Interviewer: What is the target, and where does the binder sit?

Designer: It is profilin, an actin-binding protein, from the sea slug family Plakobranchidae. A 63-residue minibinder lays two helices across profilin's N-terminal and C-terminal helices and the short tail that ends the chain. All structures and outcomes here are computed predictions, not measurements.

Interviewer: The target sequence is: MSSWDTYVDNLEKGLGQCKYVAILGKSGDSPLSIWAESPDKSSLNPSHAELLSVAASVMKEDNSLMGTGLQLGGVKFACIRSEPGVLICQGKYENKDYSLVFASTGNCLLIGFNPQAEVKTTKVREAVEVMKNYLKEAGY

The starting binder, our first template, is: SVAELIREAPRIVMELFARVVQRIMNSDGLSREVKREMLRAARRLFARRHRALREMLRRAEQQ

Modelled complex:
């Protein structure tokens, strides 16, 4: 198990606020790549191409997603709050209970998702931000 | 070897942080506020060490 897989496991089991997690990053001038992803994708199952495309859009931080929303794993999301390094999303239509949070540093992006109504988006954000703040302070 | 261990040190530090986070968050005896304070302290300790180790290795590779 790589160290990135431990972070995924922490967000899924230790913190318990995410049912799908992905971590993407780049080193130097290399392109964005997937560093770790939840092994259980039954709750949300994006392709790797989709993850890379969405992550690139999120990391631009130009607010275009606030107007368009985004799609991930076949689910449409409204982007309801954008802050420096954080994008908060909620599922559309029948998926209105789905919480999706992106947190970025300069070189990496953490994605956390929970479909359960009893888990509020603020709890998903809190969990994702704990791990993002570690990575930011470590120089990612 | 020692050289290999030094190259792996940033990953080892990150793994230790993740284990500490799990233990703090899974504690039933700590308030949410205390957990936040402990997480902040752990982050500063482990992430700053991780950053320092990454910089040491980056500089060594440039020479």
């Amino acid at each position: 198990m790589s160290s990135w897989d431990t972070y995924v496991d922490n967000l899924e089991k230790g913190l318990g606020q995410c049912k799908y997690v992905a971590i993407l990053g780049k080193s130097g001038d290399s392109p964005l790549s997937i560093w770790a992803e939840s092994p259980d994708k039954s709750s949300l199952n994006p392709s790797h191409a989709e993850l890379l495309s969405v992550a690139a859009s999120v990391m631009k931080e130009d607010n275009s997603l606030m107007g368009t929303g985004l799609q991930l794993g076949g689910v449409k999301f409204a982007c309801i709050r954008s802050e420096p390094g954080v994008l908060i999303c909620q599922g559309k239509y029948e998926n209105k209970d789905y919480s999706l949070v992106f947190a970025s540093t300069g070189n990496c992006l953490l994605i956390g998702f929970n479909p359960q109504a009893e888990v509020k988006t603020t709890k998903v954000r809190e969990a994702v931000e704990v791990m993002k703040n570690y990575l930011k302070e470590a120089g990612y | 070897s020692v050289a290999e261990l030094i190259r792996e040190a940033p990953r080892i530090v990150m793994e230790l942080f993740a284990r500490v986070v799990q233990r703090i968050m899974n504690s039933d005896g700590l308030s949410r506020e205390v957990k936040r304070e402990m997480l902040r302290a752990a982050r500063r300790l482990f992430a700053r060490r991780h950053r320092a180790l990454r910089e040491m290795l980056r500089r060594a590779e440039q020479q």

Each step modifies the template, the best design so far. How does R36K fare?

Designer: It ranks about the same, so the template stays. Arg36, on the binder's second helix, forms a salt bridge with profilin's Glu126. Lysine also carries a positive charge on a long side chain, and it keeps that bridge.

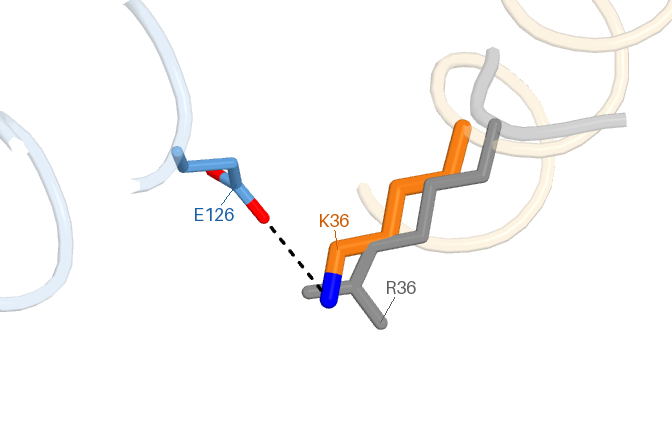
R36K beside target Glu126, with the old side chain gray, the new one orange and target residues blue. Only one of the repeated predictions is pictured each time, with dashes for its possible hydrogen bonds; the discussion ignores those that don't recur across predictions.

Interviewer: What about R36M?

Designer: It is predicted to be harmless, but is not adopted. Methionine rests against the target's Glu126 without a salt bridge, and the binder's Met14 loses contact with target Tyr134. The charge at position 36 appears dispensable.

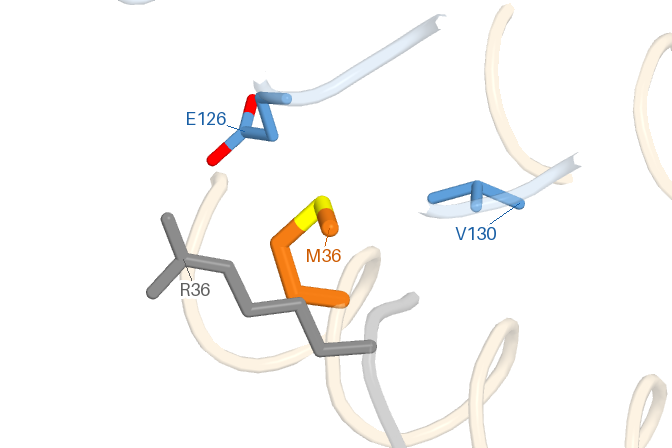
R36M with target Glu126 and Val130.

Interviewer: And A3P, in the first helix?

Designer: The ranking hardly moves, and alanine stays. Neither residue makes lasting contact with profilin. Proline often disrupts helices, but is probably tolerated this close to the start of one.

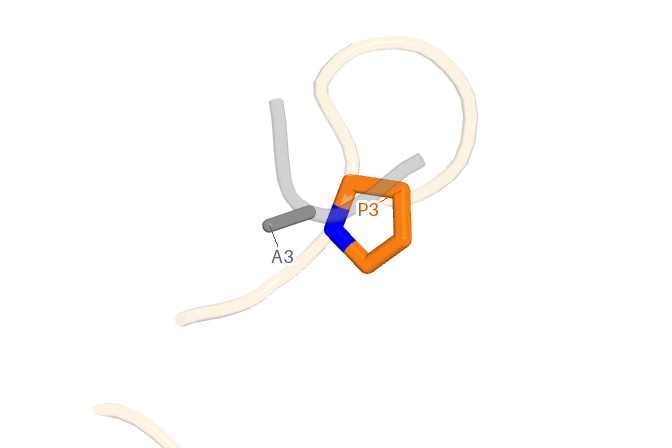
A3P, with no target residue near enough to draw.

Interviewer: What does H50L do in the second helix?

Designer: The modelled interface deteriorates sharply. The binder's His50 lies against profilin's Tyr134, Ala138 and Tyr140, hydrogen bonding to both tyrosines. Leucine's side chain cannot make those bonds, which may be why the variant has no reliable placement on the target.

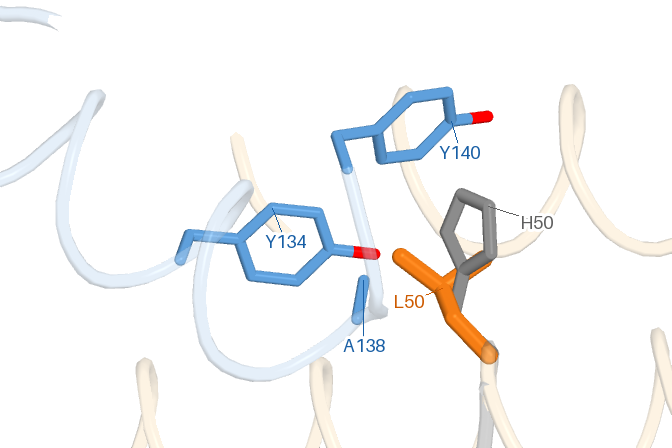
H50L laid onto the template's pose, with target Tyr134, Ala138 and Tyr140.

Interviewer: How does F17V compare?

Designer: It ranks far worse. Phe17, on the binder's first helix, presses its ring against the target's Met131 and Tyr134. With valine, the binding pose becomes uncertain. A short, branched side chain probably cannot cover this hydrophobic patch.

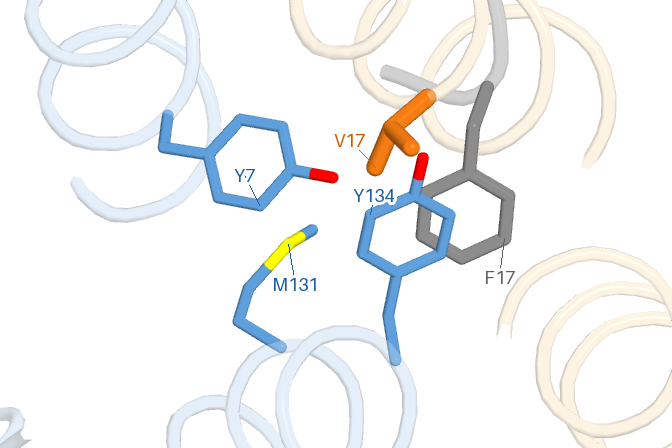
F17V laid onto the template's pose, with target Tyr7, Met131 and Tyr134.

Interviewer: What happens with A47L?

Designer: The predicted effect is strongly negative. Ala47, on the binder's second helix, fits against profilin's Tyr134, Glu137 and Ala138, whereas the leucine variant cannot be positioned with confidence. I infer that the helices approach too closely here to accommodate leucine.

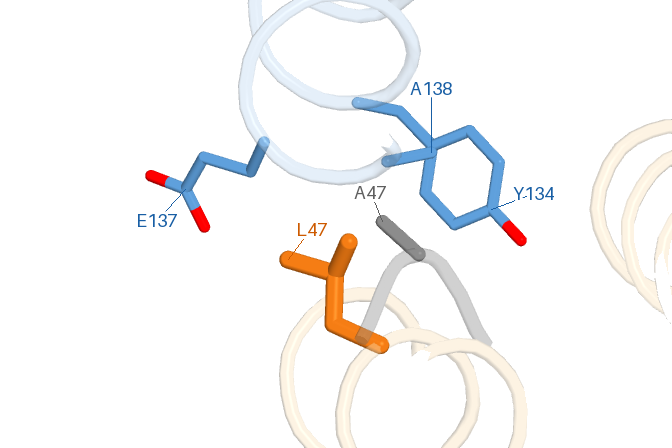
A47L with target Tyr134, Glu137 and Ala138.

Interviewer: And the neighbouring substitution, F46L?

Designer: It ranks far better and becomes the template. Both residues only graze the target's Tyr134, so direct contact does not explain the gain. The changes appear on the binder's first helix: Met14 gains a backbone hydrogen bond with target Tyr7, Phe17 also meets that tyrosine, and Glu15 hydrogen bonds to target Ser3. Meanwhile, binder Arg11 leaves Ser3 and Met14 leaves Tyr134. The smaller leucine may let the binder's helices settle differently.

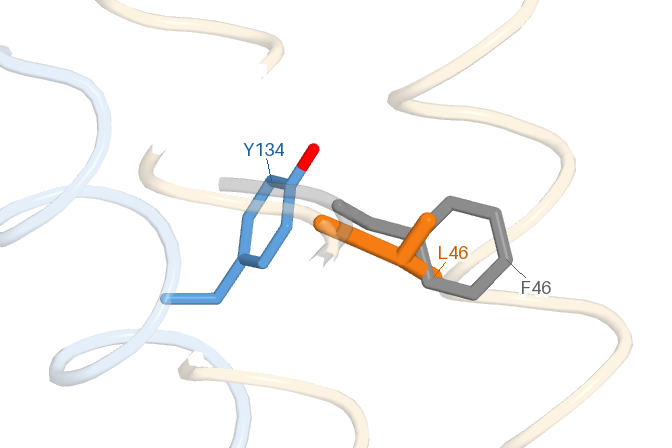
F46L with target Tyr134.

Interviewer: On that template, what does M14L do?

Designer: It is far inferior by the score. The binder's Met14 touches profilin's Ser3, Trp4 and Tyr7. Leucine keeps these contacts and adds target Tyr134, but loses the backbone hydrogen bond with Tyr7. Binder Glu15 also loses its bond to Ser3, while Arg11 returns there. Branching may disturb a fit that flexible methionine allows.

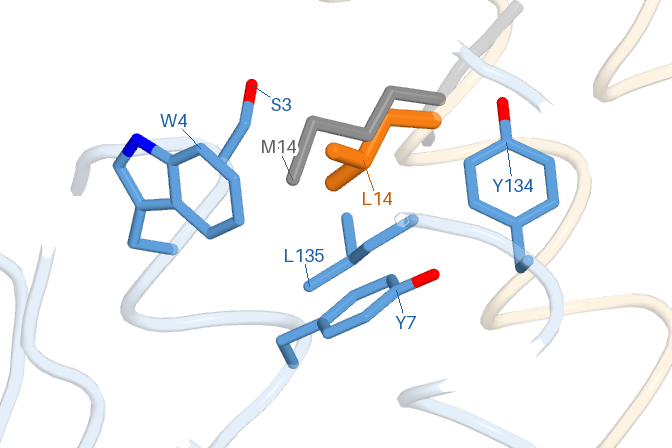
M14L with target Ser3, Trp4, Tyr7, Tyr134 and Leu135.

Interviewer: How does H50N turn out?

Designer: It is predicted to be very harmful, and no dependable pose emerges. Asparagine can form hydrogen bonds, yet it does not replace histidine against the target's Tyr134, Ala138 and Tyr140. Taken with the leucine result, this suggests the site favors the ring's shape and polarity together.

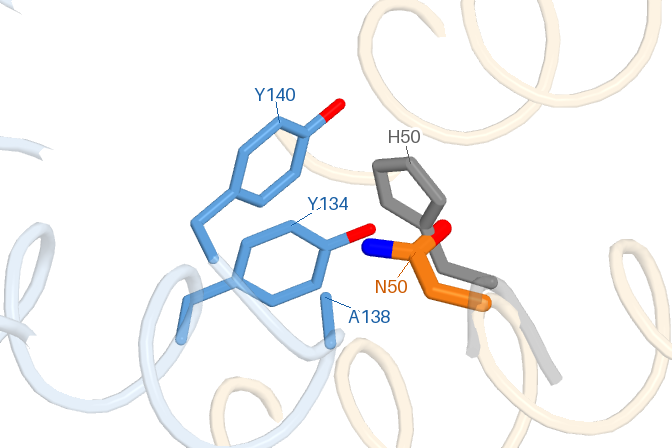
H50N laid onto the template's pose, with target Tyr134, Ala138 and Tyr140.

Interviewer: What about A18E, in the first helix?

Designer: That step ranks much worse. The binder's Ala18 contacts profilin's Tyr7 and shares a backbone hydrogen bond with its Asn10. Glutamate loses both and comes near target Asp9, where the negative charges probably repel. Binder Met14 also loses its contact with target Trp4 and its bond with Tyr7, and at target Ser3 the binder's Glu15 bond gives way to contact from Arg11.

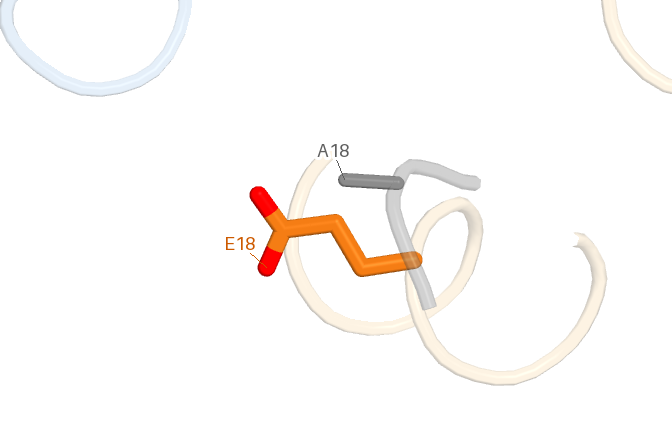
A18E, with the old binder laid onto the new pose and no target residue near enough to draw.

Interviewer: Does R44L change anything?

Designer: The predicted effect is neutral, so arginine stays. At this position on the second helix, either side chain only brushes the target's Glu137. The binder's Met25 picks up a contact with target Gly14, without evident benefit.

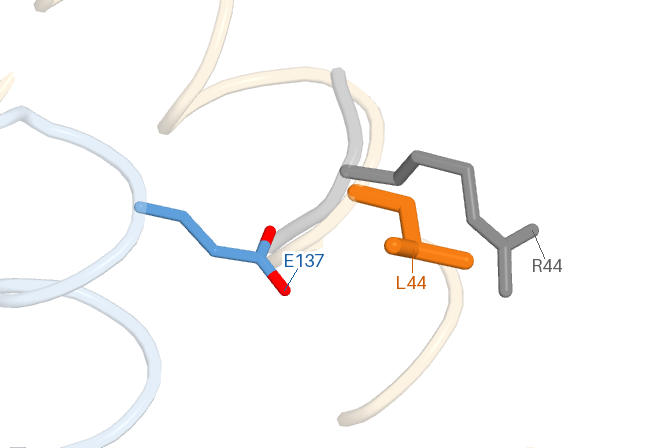
R44L with target Glu137.

Interviewer: Where does F17A rank?

Designer: Far below the template. There, the binder's Phe17 spans profilin's Tyr7, Val130, Met131 and Tyr134, reaching both target helices. Cutting it back to a methyl group leaves the pose unresolved. As with valine, the likely cause is the loss of a broad hydrophobic surface.

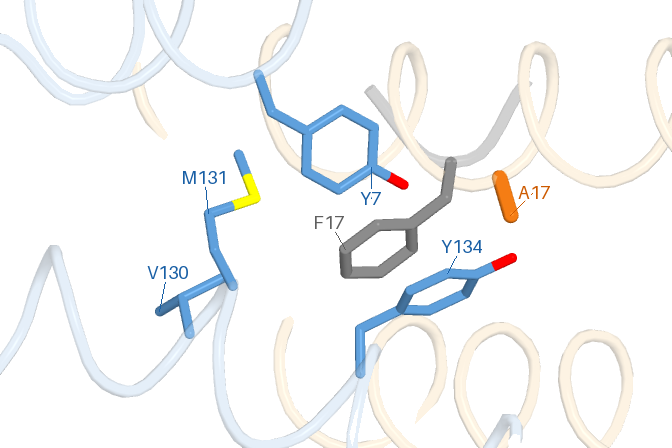
F17A laid onto the template's pose, with target Tyr7, Val130, Met131 and Tyr134.

Interviewer: What about A18V?

Designer: The modelled interface improves, and this becomes the template, with F46L retained. Valine trades alanine's contact with target Tyr7 and backbone bond with Asn10 for packing against profilin's Asn10, Gly14 and Leu15. The binder's Met14 shifts from target Ser3 and Trp4 toward Thr6 and Asn10, giving up its bond with Tyr7, and binder Arg11 also reaches Thr6. A modest nonpolar group seems to fill space that does not suit glutamate's charge.

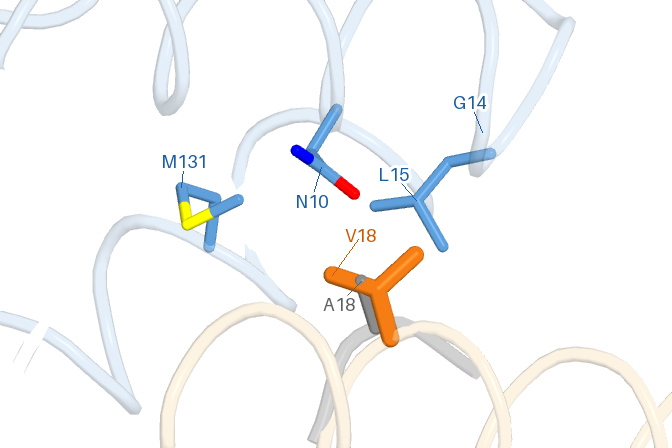
A18V, with the old binder laid onto the new pose, beside target Asn10, Gly14, Leu15 and Met131.

Interviewer: How does M14L fare with that valine in place?

Designer: Again it ranks far worse. The binder's Met14 now contacts profilin's Thr6, Tyr7, Asn10, Met131 and Tyr134, with a backbone hydrogen bond to Tyr134. Leucine keeps only the packing against the tyrosines, and binder His50 stops packing against target Tyr7 and Tyr140. Methionine's unbranched reach appears to matter in both settings.

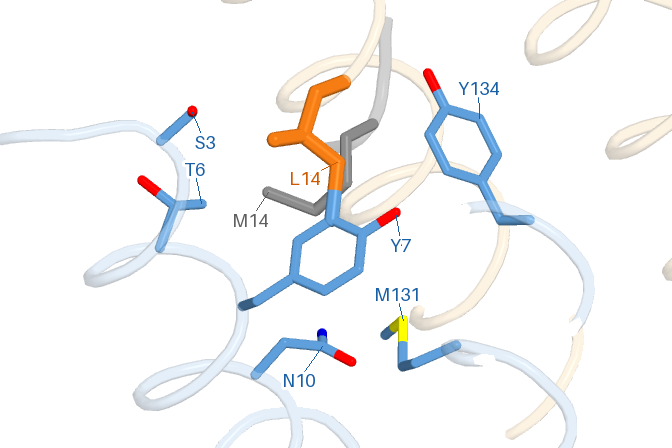
M14L with target Ser3, Thr6, Tyr7, Asn10, Met131 and Tyr134.

Interviewer: And Q22V, further along the first helix?

Designer: It is level by the score and is not carried forward. The binder's Gln22 rests on target Gly14 and hydrogen bonds to its backbone. Valine just skims profilin's Gly14 and Leu15, and binder His50 loses its packing against target Tyr140. The glutamine's hydrogen bond seems to contribute little.

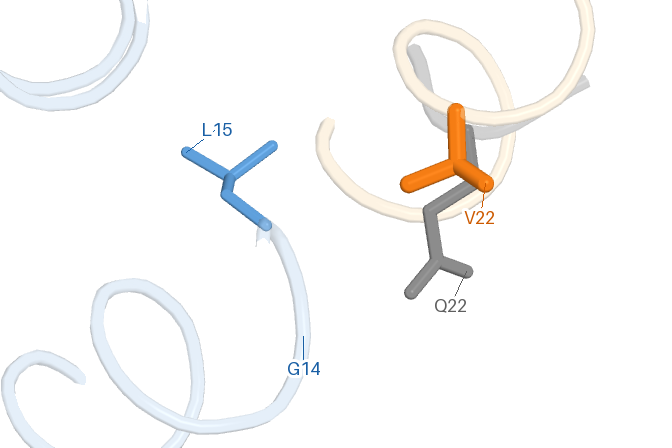
Q22V with target Gly14 and Leu15.

Interviewer: What is the effect of M14P?

Designer: It is predicted to be strongly negative. Like leucine, proline retains only target Tyr7 and Tyr134 from methionine's contacts, and binder His50 again loses its packing against target Tyr7 and Tyr140. Shorter reach is a plausible shared cause, and proline may also strain the helix because it lacks a backbone amide hydrogen.

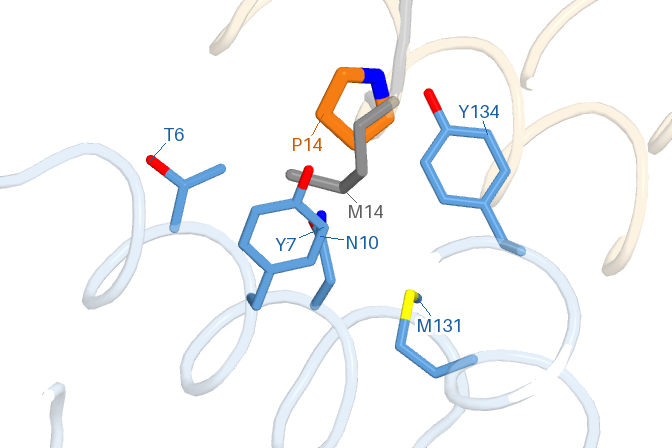
M14P with target Thr6, Tyr7, Asn10, Met131 and Tyr134.

Interviewer: Which design is best overall?

Designer: The one carrying F46L and A18V. It ranks far better than the start, and its interface is predicted with confidence. Its sequence is: SVAELIREAPRIVMELFVRVVQRIMNSDGLSREVKREMLRAARRLLARRHRALREMLRRAEQQ

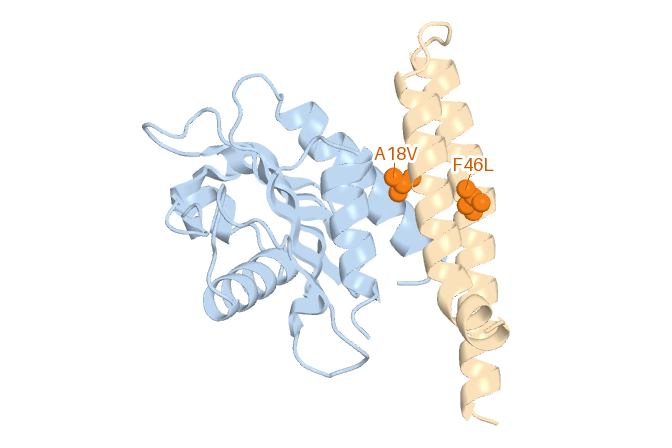
The final complex, with the target pale blue, the binder pale orange and the side chains from A18V and F46L as orange spheres.

Interviewer: So what does this target want from a binder?

Designer: The predictions favor nonpolar coverage of profilin's terminal helices, especially around its Tyr7 and Tyr134. On the binder's first helix, that means flexible methionine at 14, a large aromatic ring at 17 and compact valine at 18. On the second, they favor small alanine at 47, histidine at 50 for packing and hydrogen bonding, and leucine over phenylalanine at 46, probably for an indirect reason.

The binder's Arg43 and Arg48 form modelled salt bridges with target Glu137, and its Arg54 hydrogen bonds to the target's tail, though no step tests their importance. Binder positions 3, 22, 36 and 44 tolerate the substitutions tried. The predictions argue against leucine or proline at 14, shrinking 17, a negative charge at 18, added bulk at 47, and leucine or asparagine at 50.